# Mutating a helical minibinder against a Caulobacter excisionase

The binder covers a largely hydrophobic surface on the excisionase of Caulobacter sp. BP25. This surface is made of alanine-rich helices and an adjoining loop, with a few polar side chains among them. The target sequence may represent just one domain of the protein.

Target sequence: MMTRKTMANLLDHPRALPGDAIEKAALAAAMAPLLTPAQVADMLTVSERTLERWRMTGEGPEYVALSRKVVRYDAVALATFVEARRRINTAA

Starting binder, 66 residues: SREERIEVLTVLIFALKFAIINLENQLEKQKGKTSKSSKAKVKQTKKQLAKAKKALKLVKKELAKQ

The binder's first helix makes most of the contacts. It lies against the target helices spanning I22 to A29 and A75 to E83, and reaches target P33, L35, Q39 and M43. The second helix touches target P18, A25 and M31. All structures and changes in binding described here are predictions of a computational model, not experimental observations. Each design is made from the current lead, meaning the best design so far, and is compared with it.

## Design 1: A15W

Binder A15, in the first helix, rests against target A75 and V76. Replacing it with tryptophan is predicted to destabilize the complex severely, and the starting design remains the lead. The model finds no reliable placement for the mutant, probably because the helices approach too closely here to admit an indole ring.

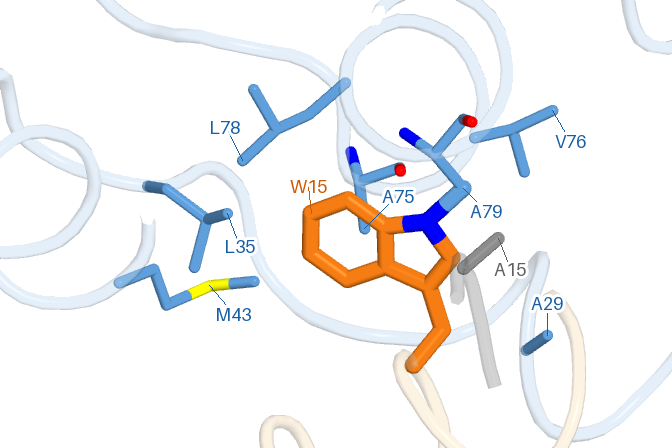
A15W near target A75, V76 and A79, with the old side chain in gray, the new one in orange and target residues in blue. These views use one predicted model apiece and draw its polar contacts as dashes; some don't hold up in repeat predictions, and the text doesn't count them.

## Design 2: F18W

Tryptophan replaces binder F18, which lies one turn further along and contacts target M43, L78 and A79. This design is less likely to bind, by the model, and is set aside. W18 touches target L78, A79 and V82, but both it and binder I21 are out of contact with target M43. That loss may outweigh the gains elsewhere, which include a hydrogen bond from binder E7 to the backbone of target M1.

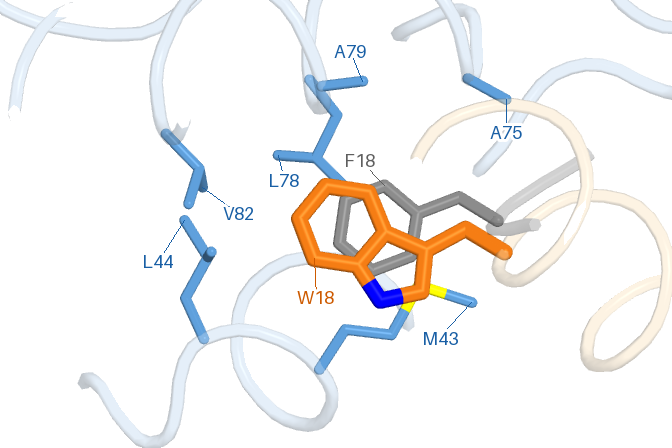
F18W with target M43, L78, A79 and V82.

## Design 3: F14I

Binder F14, a first-helix residue lying against target A79 and R86, becomes isoleucine. The mutation is predicted to strengthen binding, and this design becomes the current lead. I14 keeps the contact with target A79 and gives up R86, while binder F18 now reaches target V82. A smaller side chain may let the neighboring ring settle more snugly against the target helix.

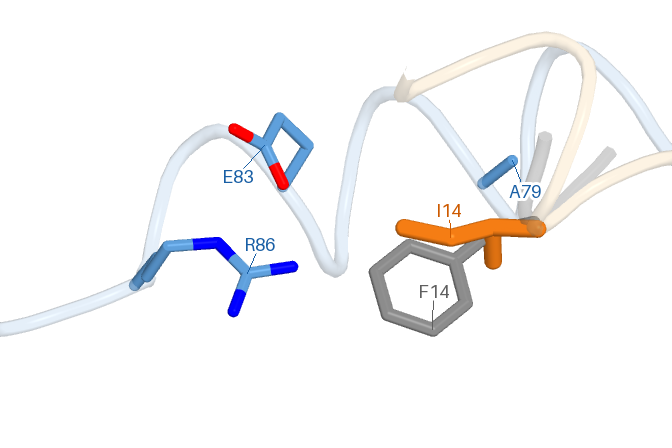
F14I beside target A79, E83 and R86.

## Design 4: V8K, V11I and A55G

In the binder's first helix, V8 touches target M2, M7 and L10, and V11 touches target A79, T80 and E83. In its second, A55 meets target A25. Together, V8K, V11I and A55G are predicted to stabilize the complex, so all three are carried forward.

I11 retains the valine's partners, whereas K8 has no lasting contact, G55 only grazes target A25, and binder L16 loses target A28. Fuller packing by isoleucine is a plausible source of the gain, but the mutations' effects cannot be separated.

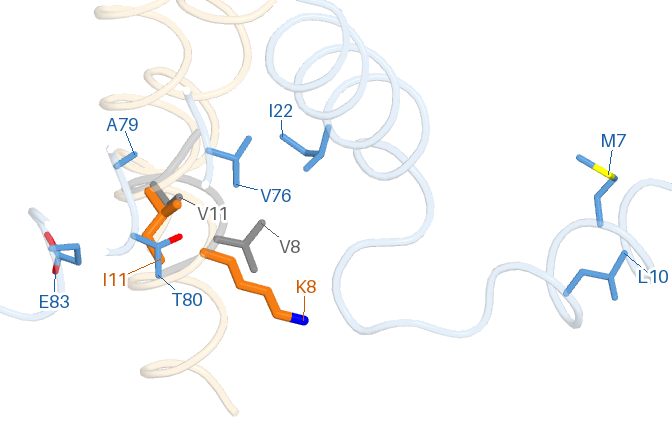
V11I and V8K with target M7, L10, A79, T80 and E83.

## Design 5: E7Y, N22M and Q48A

Binder E7 only brushes target E83. Binder N22 rests on target L35 and hydrogen-bonds to target Q39 and the P33 backbone, while Q48, in the binder's second helix, bonds to the backbone of target M31. Combining E7Y, N22M and Q48A is predicted to weaken binding, and the lead stands.

Y7 lies against target E83, M22 contacts target P33, L35 and M43, and A48 has no stable partner. Binder Q26 also loses target P33. The added packing may not repay the combined loss of hydrogen bonds around the loop.

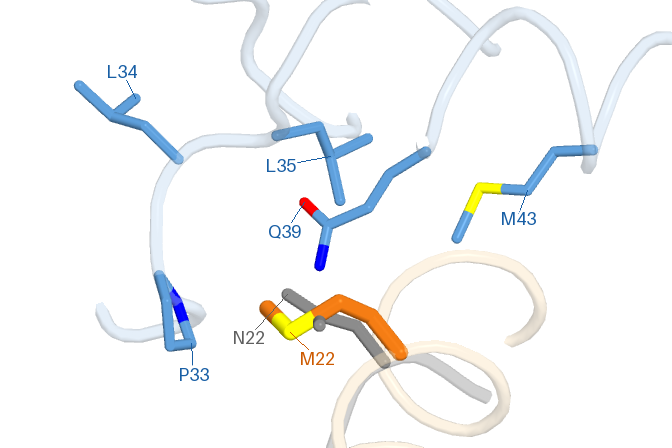
N22M among target P33, L35, Q39 and M43.

## Design 6: L16V, Q26W and E62D

This design mutates binder L16, which contacts target A29, binder Q26, which contacts target P33, and second-helix E62, which contacts target P18 and I22. By the model, the result is much less likely to bind, and it is dropped.

V16 meets target A25 instead, W26 finds no steady partner, and D62 scarcely reaches target I22. Binder Q48 loses its backbone hydrogen bond as well. Contacts loosen at several places, so no single mutation can be blamed.

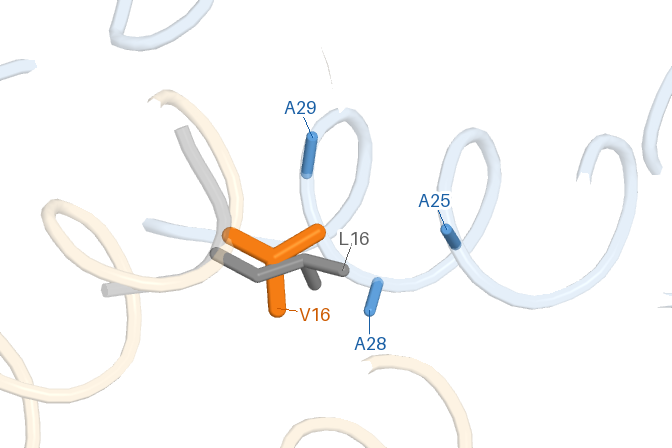
L16V facing target A25, A28 and A29.

## Design 7: I11F, L23I and Q48I

Binder I11 sits against target A79, T80 and E83, binder L23 touches target P33, and binder Q48 bonds to the backbone of target M31. Changing them to phenylalanine, isoleucine and isoleucine is predicted to destabilize the complex greatly, and none is kept. No dependable bound structure emerges. Crowding by the ring at position 11 is one possible cause, though the mutations facing the loop may contribute.

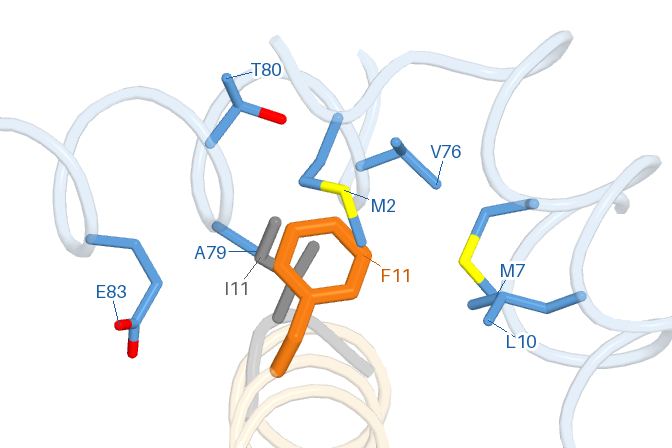
I11F near target V76, A79, T80 and E83.

## Design 8: A15V

Valine takes the place of binder A15, whose methyl group meets target A75 and V76. Binding is predicted to weaken sharply, so alanine stays. As with tryptophan, the model cannot place the binder with confidence. This suggests that even two extra methyl groups are too many, and valine's lower helix propensity may add to the cost.

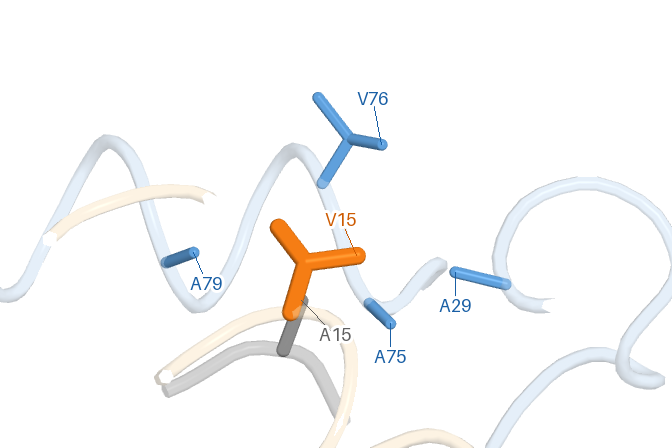
A15V with target A29, A75, V76 and A79.

## Design 9: I11G, F18Y and E62D

In the current lead, binder I11 contacts target A79, T80 and E83, binder F18 contacts target M43, L78 and V82, and binder E62 contacts target P18 and I22. With I11G, F18Y and E62D, the design is far less likely to bind, by the model, and is discarded.

Its position on the target is too uncertain to assign contacts. Glycine removes a packing side chain and tyrosine brings a hydroxyl into a nonpolar patch, either of which could matter, as could the shorter aspartate.

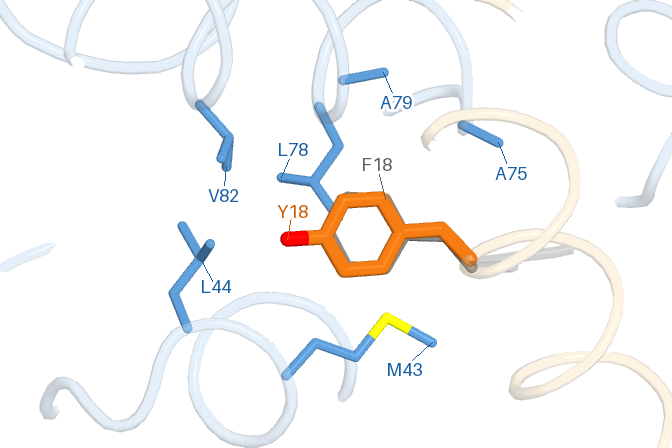
F18Y among target M43, L44, L78 and V82.

## Design 10: R5L

Binder R5, near the start of the first helix, has no persistent target contact and is changed to leucine. Predicted binding is essentially unchanged, and the lead keeps arginine. L5 just brushes target I22, binder L16 regains target A28, and binder E62 loses target I22. The position seems too peripheral for a hydrophobic side chain to bury much surface.

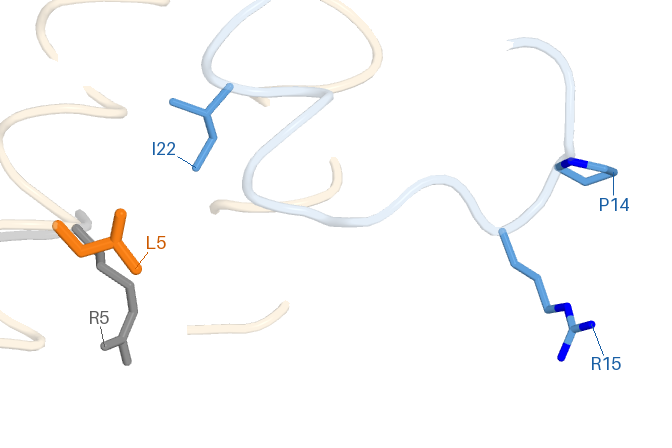
R5L near target P14, R15 and I22.

## Design 11: L16V, I21V and K51R

Valines replace binder L16 and I21, which touch target A29 and M43 respectively, and arginine replaces second-helix K51, which grazes target A28. The combination is predicted to weaken binding greatly and is not adopted.

V16 again moves to target A25, while V21 and R51 keep their predecessors' contacts. Binder L23 loses target P33 and binder E62 loses target I22, although new contacts appear, including a salt bridge from binder K54 to target D12. Both designs containing L16V fare badly, which hints that leucine's reach matters, but neither isolates that mutation.

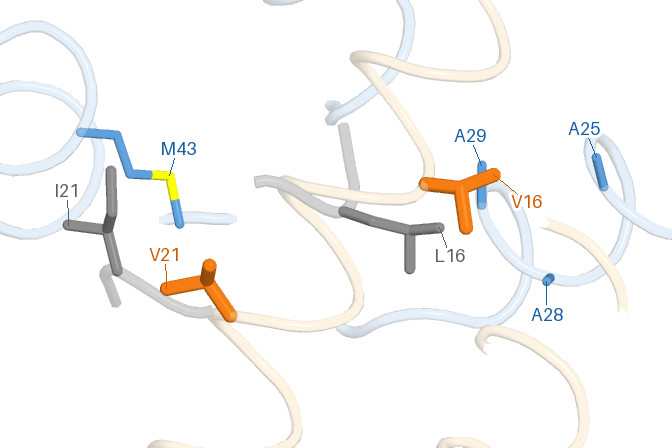
L16V and I21V with target A25, A28, A29 and M43.

## Design 12: Q48M

Methionine replaces binder Q48, the second-helix residue that hydrogen-bonds to the backbone of target M31. The complex is predicted to be about as stable as before, and the lead is unchanged. M48 rests against target A32, so a nonpolar contact apparently makes up for the lost bond.

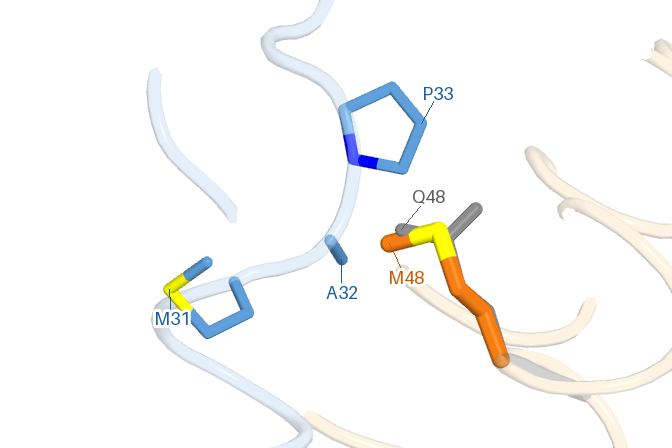
Q48M beside target M31, A32 and P33.

## Design 13: N22I

Binder N22, which touches target L35 and bonds to target Q39 and the P33 backbone, becomes isoleucine. By the model, this design is about as likely to bind as the lead, which retains asparagine. The isoleucine contacts target P33, L35 and M43, and binder Q26 loses target P33.

Packing appears able to substitute for the hydrogen bonds here. Methionine has the same partners in design 5, so the loss of these bonds alone probably does not explain that result.

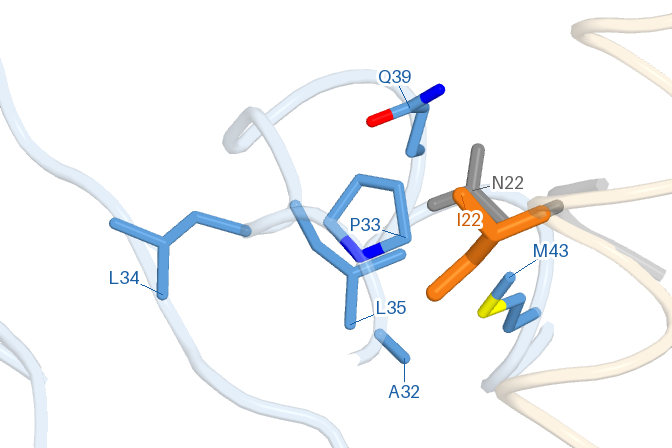
N22I with target P33, L35, Q39 and M43.

## Design 14: K51A

Binder K51 makes only glancing contact with target A28 from the second helix. Trimming it to alanine is predicted neither to strengthen nor to weaken binding, and the mutation is not carried forward. A51 touches target A28 just as lightly, suggesting that the long lysine chain contributes little to the interface.

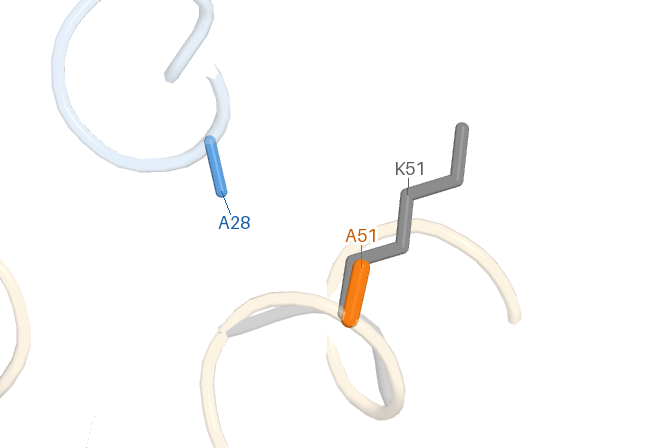
K51A opposite target A28.

## Design 15: A52K

The next binder residue, A52, also skims target A28 and is changed to lysine. This is predicted to destabilize the complex, so the lead keeps alanine.

K52 lies against target A29 and hydrogen-bonds to the backbones of target A29 and A32, and the binder shifts on the target. Binder L16 and N22 pick up contacts, but binder L9, T10 and I11 lose target I22, E83 and T80 respectively. Accommodating the lysine seems to unseat the early part of the first helix.

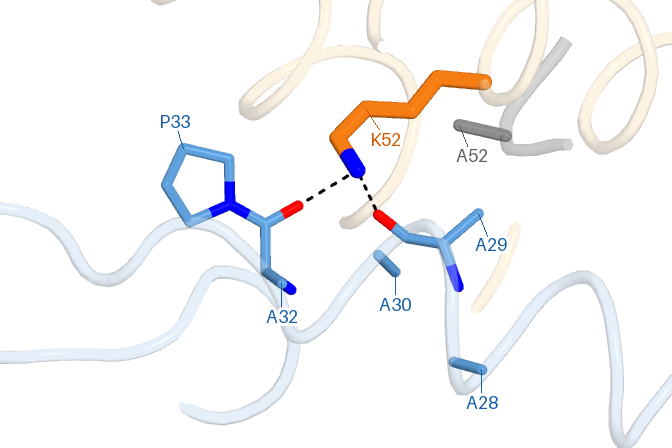
A52K near target A28, A29, A30 and A32.

## Design 16: F18W

Tryptophan again replaces binder F18, now in a lead with isoleucines at positions 11 and 14, where the phenyl ring touches target M43, L78 and V82. The mutation is predicted to weaken binding and is left out.

W18 keeps all of those partners and adds target A79, but binder I21 loses target M43, just as in design 2. The repeated loss suggests that the larger ring makes its own contacts at a neighbor's expense.

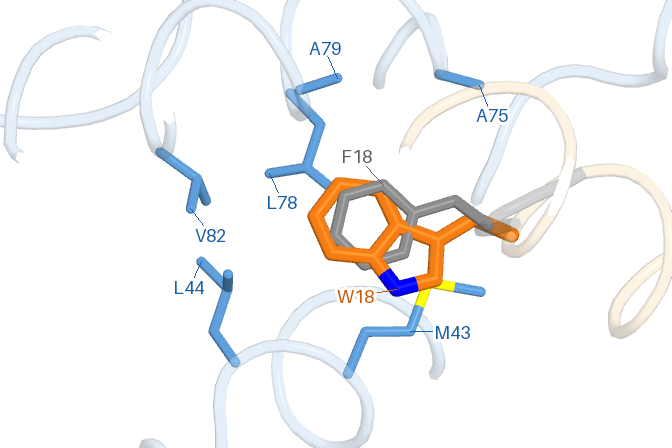
F18W surrounded by target M43, L78, A79 and V82.

## Design 17: E62V

Binder E62, near the end of the second helix, lies against target P18 and I22. With valine there, the predicted stability of the complex is about the same, and the lead stands. V62 contacts only target I22, so neither the negative charge nor the contact with target P18 appears essential.

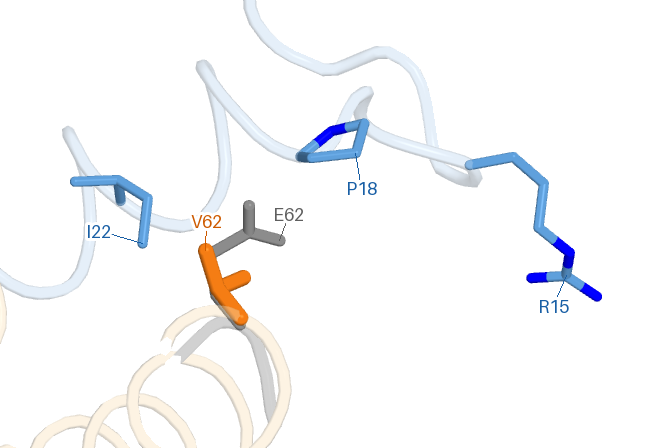
E62V with target R15, P18 and I22.

## Design 18: N25Q

Binder N25, late in the first helix, has no consistent contact with the target. Lengthening it to glutamine makes the design more likely to bind, by the model, and it becomes the current lead. Q25 hydrogen-bonds to target Q39. The extra methylene probably brings the amide within reach of a partner while leaving the existing contacts intact.

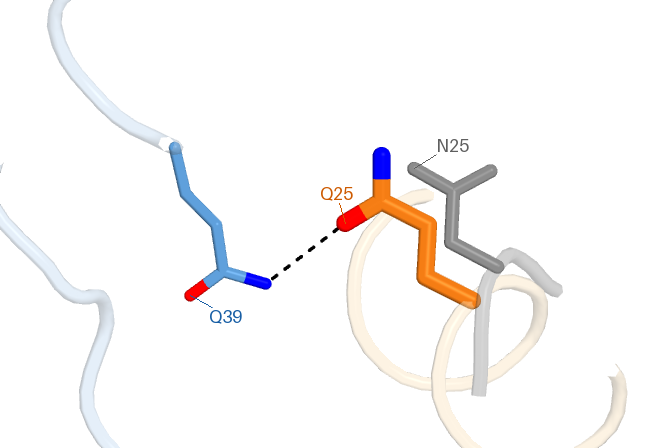
N25Q beside target Q39.

## Design 19: I11Y

Tyrosine replaces binder I11, which rests on target A79, T80 and E83. The complex is predicted to be strongly destabilized, and isoleucine is retained. The model gives no trustworthy bound arrangement. Because this mutation is made alone, it supports the idea from design 7 that an aromatic ring is too bulky here.

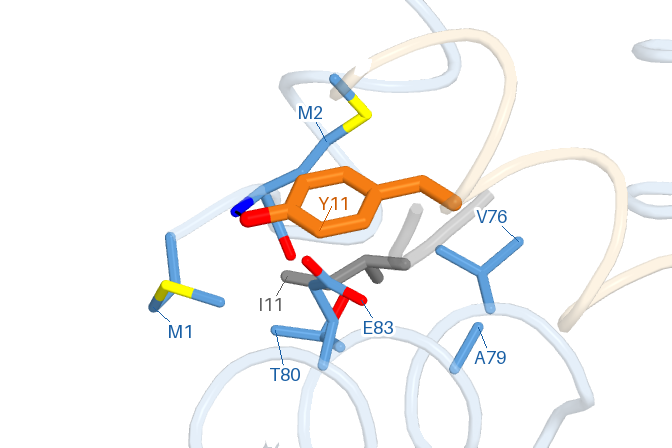
I11Y near target V76, A79, T80 and E83.

## The final design: V8K, V11I, F14I, N25Q and A55G

Design 18 is the best overall, combining N25Q with the mutations from designs 3 and 4. It is predicted to bind much more strongly than the starting design, and its interface is modelled with confidence.

Final sequence: SREERIEKLTILIIALKFAIINLEQQLEKQKGKTSKSSKAKVKQTKKQLAKAKKGLKLVKKELAKQ

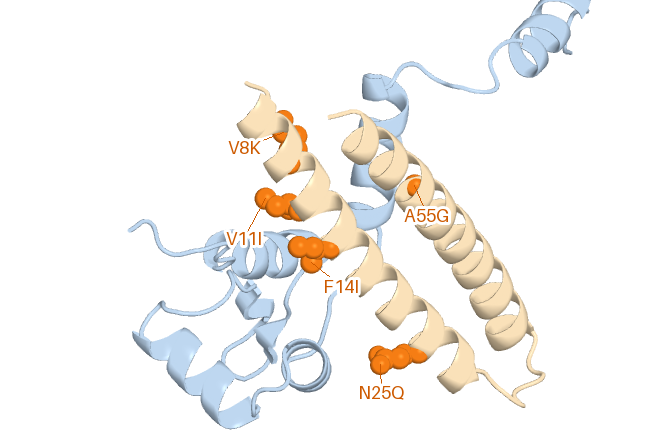
The final complex, with the target in pale blue, the binder in pale orange and the side chains that differ from the start as orange spheres.

## What this target wants from a binder

The predictions favor a first helix with a closely fitted hydrophobic face, in which binder positions 11, 14, 15 and 18 carry the contact with the target helix from A75 to E83. Position 11 suits a medium aliphatic side chain such as isoleucine, and position 14 does better with isoleucine than phenylalanine. Position 15 favors alanine, and position 18 favors phenylalanine, with binder I21 beside it on target M43. Leucine is the safer choice at position 16, although that evidence comes only from combined mutations.

Near the target loop, the model favors glutamine at binder position 25 to reach target Q39. Binder positions 22 and 48 each accept a hydrogen-bonding or a suitable nonpolar side chain when changed singly, and positions 5, 51 and 62 tolerate the single mutations tried.

The predictions argue against enlarging binder A15 and against an aromatic ring at position 11, tryptophan at 18 or lysine at 52. On this surface, they favor new contacts that leave the packing of the first helix undisturbed.